Researcher: What surface does this nanobody cover on its target, a DUF1320 domain-containing protein from a Nitrososphaeria archaeon?

The target sequence is: MYGSVEEVKVRLGMDVNDPTHDRTIVSFIEEADALIDAVLEANGIRTPLEDPPGRVRKLSSTIASLLFVAWRSQRRDDVVTYLRSVREELRAFAEDLRSRAGIELTGETD

The starting nanobody is: DVQLVESGGGLVQPGGSLRLSCAASESINIFSALAWYRQGPGEQRELVAVIAPLDFTEYADSVKGRFTISRDNAKNMVYLLMSNLRPEDTAVYYCNRYKKRPWGQGTQVTVSS

In silico complex, binder last:
Amino acid sequence: MYGSVEEVKVRLGMDVNDPTHDRTIVSFIEEADALIDAVLEANGIRTPLEDPPGRVRKLSSTIASLLFVAWRSQRRDDVVTYLRSVREELRAFAEDLRSRAGIELTGETD
Amino acid sequence: DVQLVESGGGLVQPGGSLRLSCAASESINIFSALAWYRQGPGEQRELVAVIAPLDFTEYADSVKGRFTISRDNAKNMVYLLMSNLRPEDTAVYYCNRYKKRPWGQGTQVTVSS
Repeated sequence: MYGSVEEVKVRLGMDVNDPTHDRTIVSFIEEADALIDAVLEANGIRTPLEDPPGRVRKLSSTIASLLFVAWRSQRRDDVVTYLRSVREELRAFAEDLRSRAGIELTGETD
Repeated sequence: DVQLVESGGGLVQPGGSLRLSCAASESINIFSALAWYRQGPGEQRELVAVIAPLDFTEYADSVKGRFTISRDNAKNMVYLLMSNLRPEDTAVYYCNRYKKRPWGQGTQVTVSS
């Protein structure tokens, strides 16, 4: 999991010690990570990332919190718009990784 | 645990089209991430397409523009529409929840002249 249950709770304004929504939050982190991994793999990055940087961990928790709100409120249009911007951010991140890693990315792709 | 059953494979000529189907044993919804994978002879299983929450979709570069993933949540179905098929698309195709196991039997697609 790239994101964390604690960080999602903070974003949602929940008590981090209240376990009531933990299973639901974990489920949305898994779905957020599926989206992240799909975009990264489409851009030549092997997934899952073994040591995800803070920007990826933050994206996972942000996406998961927005999916939780969309699920609970039934409002989805602003989340769909946000997910399009996430695609562009992850493409830029993948390009940056390829630029710095070069041969390492091609050597890790099997 | 959700069971997923693949169907729709077959023998097709290069440039042809096929539509694969994936039937889920439980309800799927707009937040479920589902994927098609494939494994060719002697190859590792690779991701082909993902349908992620809110129908966000992504494709492997090798199939982008030729394949389309979709779902019908009322029917508990996921589809892969494959167009302009090439011999390198020959594989067993699997449908699964993203990062879930176990794998189903798959459906064989063979692209041969």

Modeller: It covers a helical face where hydrophobic residues, including L35, A38, L67 and L83, lie among charged ones such as E31, D37 and R87. Numbering is sequential along each chain, with no antibody scheme. Every structure and every shift in binding here is computed, and none has been checked by measurement.

Researcher: The first round is F31V+Y98K. The binder's F31, in CDR1, sits against target F28, L67, A70 and W71, and Y98, in CDR3, against A34 and D37. What happens?

Modeller: The pair gives a large predicted loss. V31 has no lasting contact, K98 forms a salt bridge with target E30, and the binder shifts position. Valine is probably too short for that aromatic patch, though either edit could contribute.

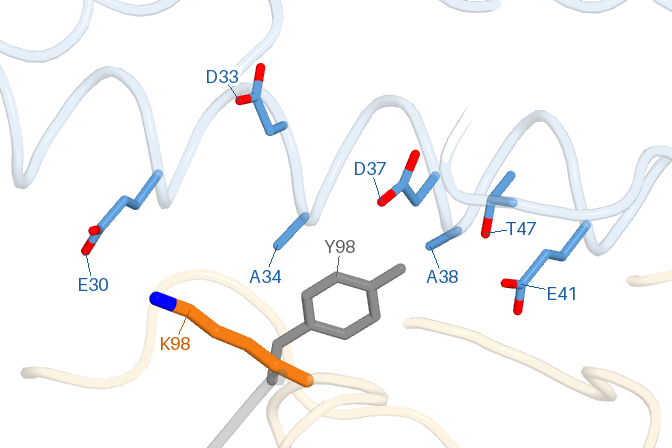
Y98K is shown near target E30, A34 and D37, with the old side chain gray, the new one orange and target residues blue. These views use one predicted model apiece and draw its polar contacts as dashes; a bond that most other predictions lack is treated as absent in the text.

Researcher: What about F31P+E58P? Besides that same phenylalanine, it replaces E58 in CDR2, which touches target A38, V39 and A42 and pairs with R87.

Modeller: Predicted affinity is far lower, and no reliable binding arrangement emerges. The prolines remove an aromatic ring and a charge, and may also distort the backbone.

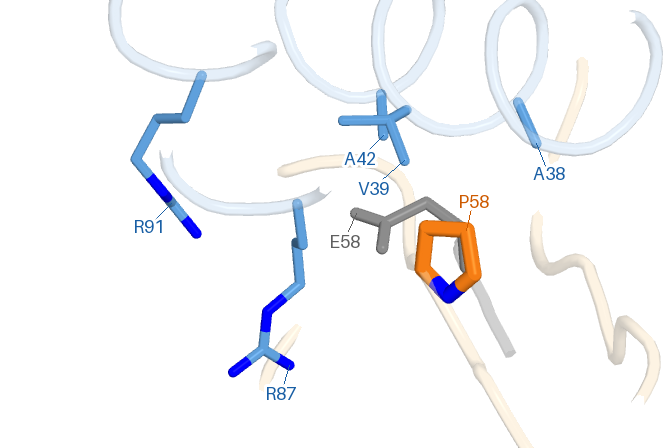
E58P is shown with target A38, V39, A42 and R87.

Researcher: Next is S32G+L54F+K99G. S32 grazes target E31, L54 in CDR2 contacts L67, R76, V79, V80 and L83, and K99 bridges to D37.

Modeller: It ranks far below the starting design. G32 still grazes E31, F54 keeps only R76, V79 and V80, and G99 loses the salt bridge. The ring may fit less well than leucine, and the glycines may loosen their loops.

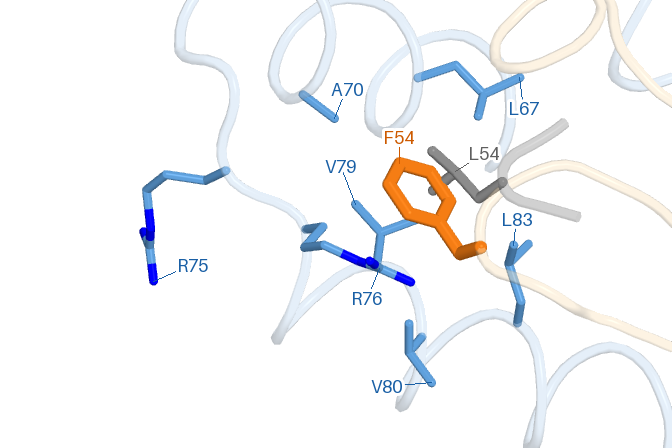
L54F appears among target L67, R76, V79, V80 and L83.

Researcher: And S32I+F56I+K99R? S32 and K99 start as before, while F56 in CDR2 lies against target L35, V39, L83 and R87.

Modeller: This is predicted to strengthen binding, and all three edits enter the current lead. I32 only brushes target E31, I56 keeps L35 and L83, and R99 both rests on D37 and pairs with it. Binder E58 trades its R87 salt bridge for a hydrogen bond to N43, while binder L47 and Y98 reach A38. A smaller residue at 56 may let the surfaces settle together, but no edit is isolated.

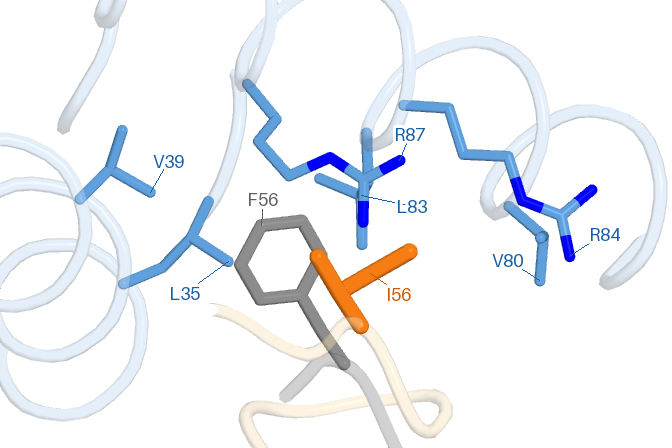
F56I is shown beside target L35, V39, L83 and R87.

Researcher: How does V50F+P53L fare? In the current lead, these CDR2 residues touch target A38 and L67, respectively.

Modeller: It is predicted to be very damaging. F50 spreads over target A34, L35 and A38, and L53 keeps L67, but binder A52 loses L35 and L54 loses L67 and L83. The added bulk plausibly lifts neighbouring residues away.

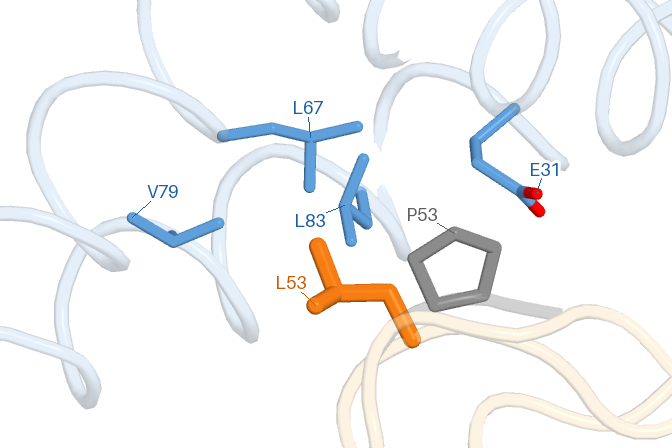
P53L is shown with target E31, L67, V79 and L83.

Researcher: Then comes F31W+L54W+I56F. F31 now meets target F28, A70, W71 and R76; L54 meets L67, V79, V80 and L83; I56 meets L35 and L83.

Modeller: The variant ranks far lower. W31 retains only A70 and W71, W54 adds A70 and R76 but drops L83, and F56 adds R87. Three enlarged side chains may be more than this surface accommodates.

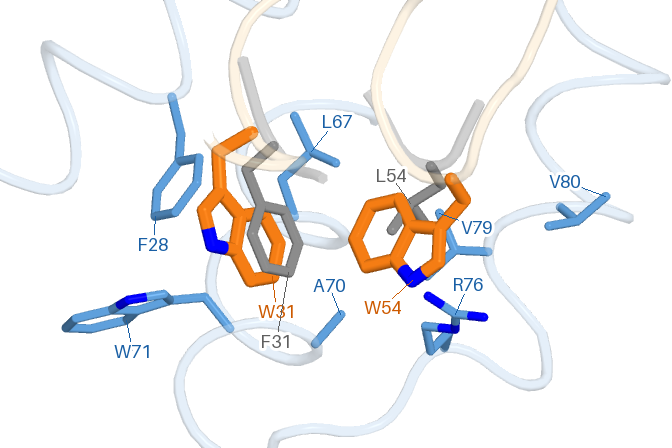
L54W and F31W appear near target F28, L67, W71 and V79.

Researcher: What of F31V+A33G+R99G? F31 occupies its aromatic patch, the backbone of A33 hydrogen-bonds to target E31, and R99 pairs with D37.

Modeller: A large predicted loss follows, with the binder's placement left uncertain. Trimming side chains from both CDR1 and CDR3 probably removes too much support at once.

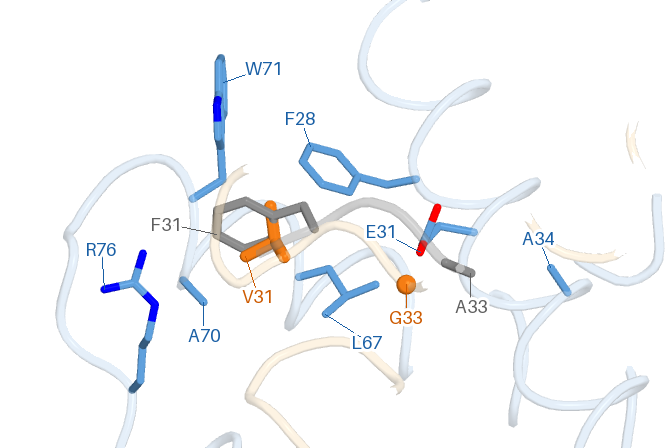
F31V and A33G are shown with target F28, E31, A70 and W71.

Researcher: And A52R+E58K? A52 lies against target L35. E58 touches V39 and A42, hydrogen-bonds to N43 and now pairs with R91.

Modeller: These are predicted to weaken binding greatly, and the complex has no dependable geometry. Arginine may crowd a hydrophobic spot, while lysine would bring a positive charge toward target R87 and R91.

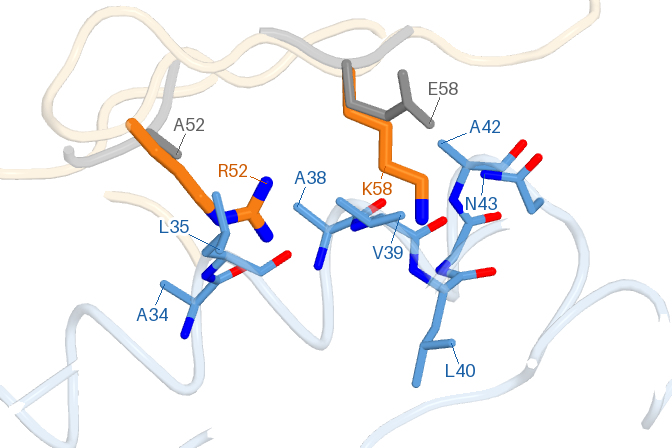
E58K and A52R, laid onto the earlier design's pose, are shown near target L35, V39, A42 and N43.

Researcher: Next is A33V+Y98H. A33 has its backbone bond to target E31, and Y98 covers A34, D37 and A38 and hydrogen-bonds to E41.

Modeller: Predicted affinity is higher, so both join the current lead. V33 keeps the backbone bond and adds packing against target E31, A34 and L35, while H98 touches only A34. Binder I56 loses L35. Valine may fill space that alanine leaves empty, though the histidine could matter too.

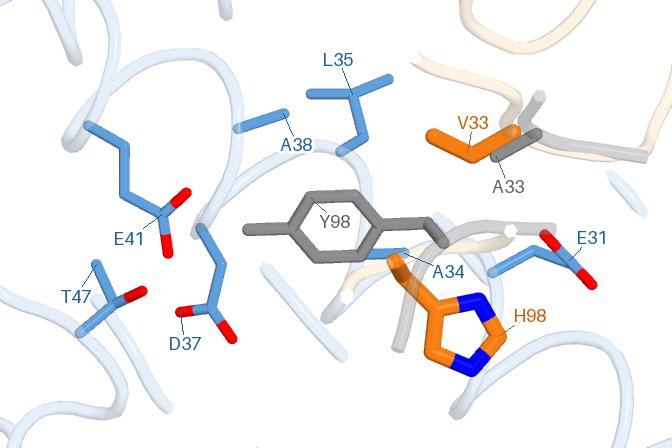
Y98H and A33V appear beside target E31, A34, L35 and E41.

Researcher: What does V33L+E58K do? V33 holds those new contacts, and E58 touches target V39 and R87 while bonding to N43 and R91.

Modeller: It brings a large predicted loss and no trustworthy docking. Both variants containing E58K fare badly, which fits charge repulsion, but leucine could also be too long for position 33.

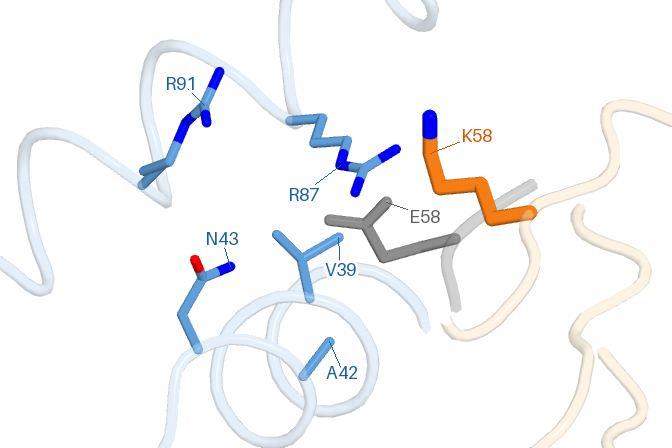
E58K is shown among target V39, N43, R87 and R91.

Researcher: How about I56F+H98Y? At this point I56 touches target L83, and H98 touches A34.

Modeller: Restoring the two original residues ranks far lower. F56 reaches target L35, V39, L83 and R87. Y98 covers A34, D37 and A38, with hydrogen bonds to E41, T47 and the D37 backbone. Meanwhile binder L54 loses L83, F31 loses R76, and R99 switches its salt bridge from E41 to D37. The rings may make their contacts at their neighbours' expense.

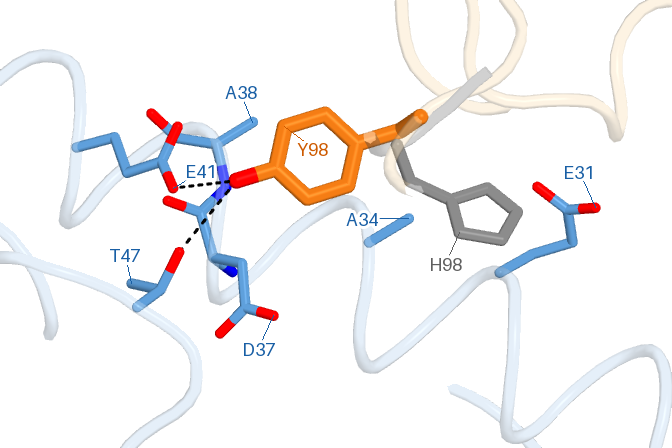
H98Y is shown with target A34, D37, E41 and T47.

Researcher: And I32L+P53A? I32 makes only glancing contact with target E31, and P53 rests on L67.

Modeller: The pair is predicted to be advantageous and is carried into the current lead. Both positions keep the same partners, while binder E58 regains A42 and F31 loses R76. Those contacts hardly explain the result; removing proline might let CDR2 relax.

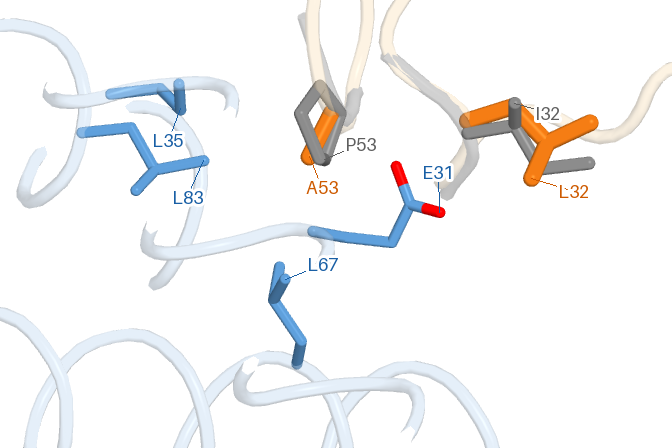
P53A and I32L appear near target E31, L35, L67 and L83.

Researcher: Then H98Y+K100G. H98 now lies over target A34, D37 and A38, and K100 has no persistent partner.

Modeller: The edits are predicted to be tolerated, with essentially no change, so the current lead stays. Y98 keeps that packing and hydrogen-bonds to target E41, T47 and the D37 backbone, while G100 stays unengaged. The extra bonds may do little more than replace bonds to water.

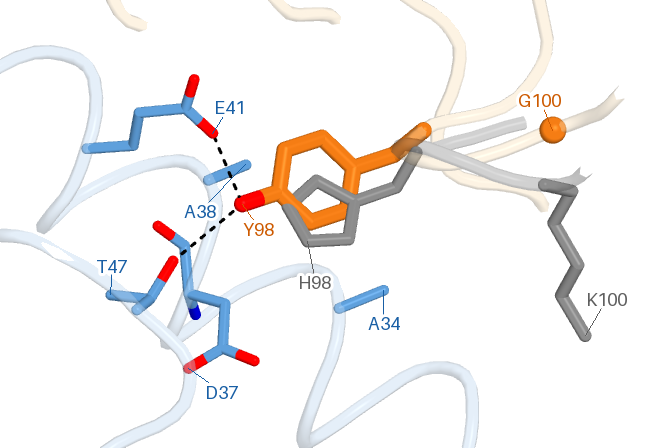
H98Y and K100G are shown with target A34, D37, E41 and T47.

Researcher: What about V50L+H98L? V50 touches target A38, and H98 again covers A34, D37 and A38.

Modeller: Predicted affinity is much lower. Both leucines keep the same partners, binder R99 gains a D37 salt bridge, and E58 loses A42. The contacts leave the size of the loss unexplained, though crowding at 50 would also fit the V50F round.

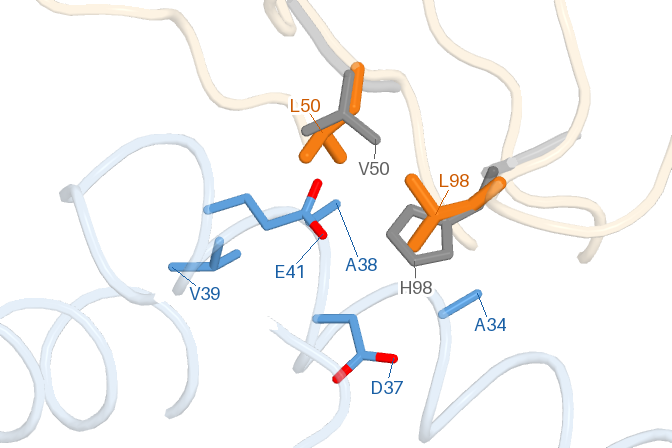
H98L and V50L appear beside target A34, D37 and A38.

Researcher: And L32S+H98Y? L32 skims target E31, and H98 has the same three partners.

Modeller: This one ranks lower. S32 still skims E31, Y98 again bonds to target D37, E41 and T47, and binder V33 loses L35. Since H98Y is tolerated alongside K100G, serine is the likelier cause, perhaps because a hydrophobic residue at 32 supports the shape of CDR1.

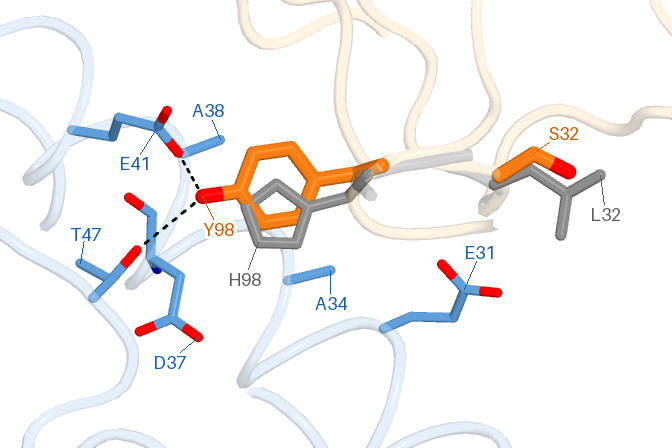
H98Y and L32S are shown near target E31, D37, E41 and T47.

Researcher: How does I56F+H98Y fare on the current lead, where I56 touches target L83 and H98 covers A34, D37 and A38?

Modeller: It is predicted to weaken binding sharply. F56 adds target L35, V39 and R87, and Y98 adds a hydrogen bond to E41, so the contacts offer no clear cause. The earlier tolerance of tyrosine points toward F56, although that edit never appears alone.

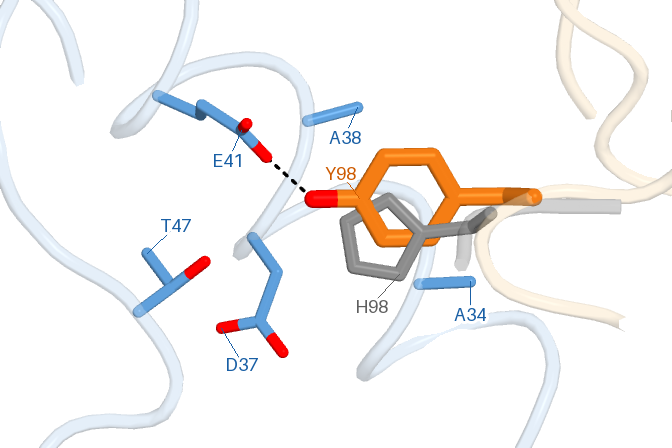
H98Y is shown beside target A34, D37, A38 and E41.

Researcher: Which design comes out best overall?

Modeller: It is the one carrying S32L+A33V+P53A+F56I+Y98H+K99R relative to the start. Its predicted affinity is far higher, and its interface is modelled with confidence.

Its sequence is: DVQLVESGGGLVQPGGSLRLSCAASESINIFLVLAWYRQGPGEQRELVAVIAALDITEYADSVKGRFTISRDNAKNMVYLLMSNLRPEDTAVYYCNRHRKRPWGQGTQVTVSS

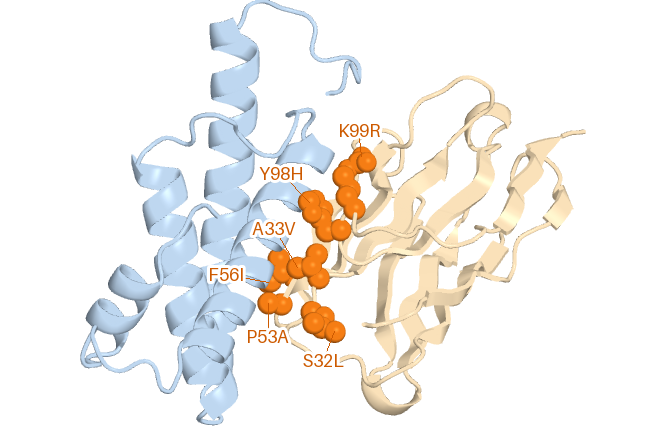
The whole final complex is shown with the target pale blue, the binder pale orange and side chains that differ from the start as orange spheres.

Researcher: So what does this target want from a binder?

Modeller: The predictions favor one aromatic anchor, F31, against target F28, L67, A70 and W71, beside a set of compact aliphatic residues. Binder V33 and A52 cover target L35, L47 and V50 cover A38, A53 meets L67, and L54 and I56 share L83. Position 32 appears to prefer a hydrophobic side chain despite scarcely touching the target.

Around that core, they favor complementary charges: binder E58 with target R91, R97 with E31, and R99 with E41. The backbones of binder V33 and T57 bond to target E31 and R87, and histidine or tyrosine suits position 98.

Although the evidence comes from combined edits, the predictions argue against replacing F31, putting lysine or proline at 58, cutting 99 to glycine, or adding bulk at 50 and 52 to 54. At 56 they favor isoleucine over phenylalanine, even though the larger residue touches more of the target.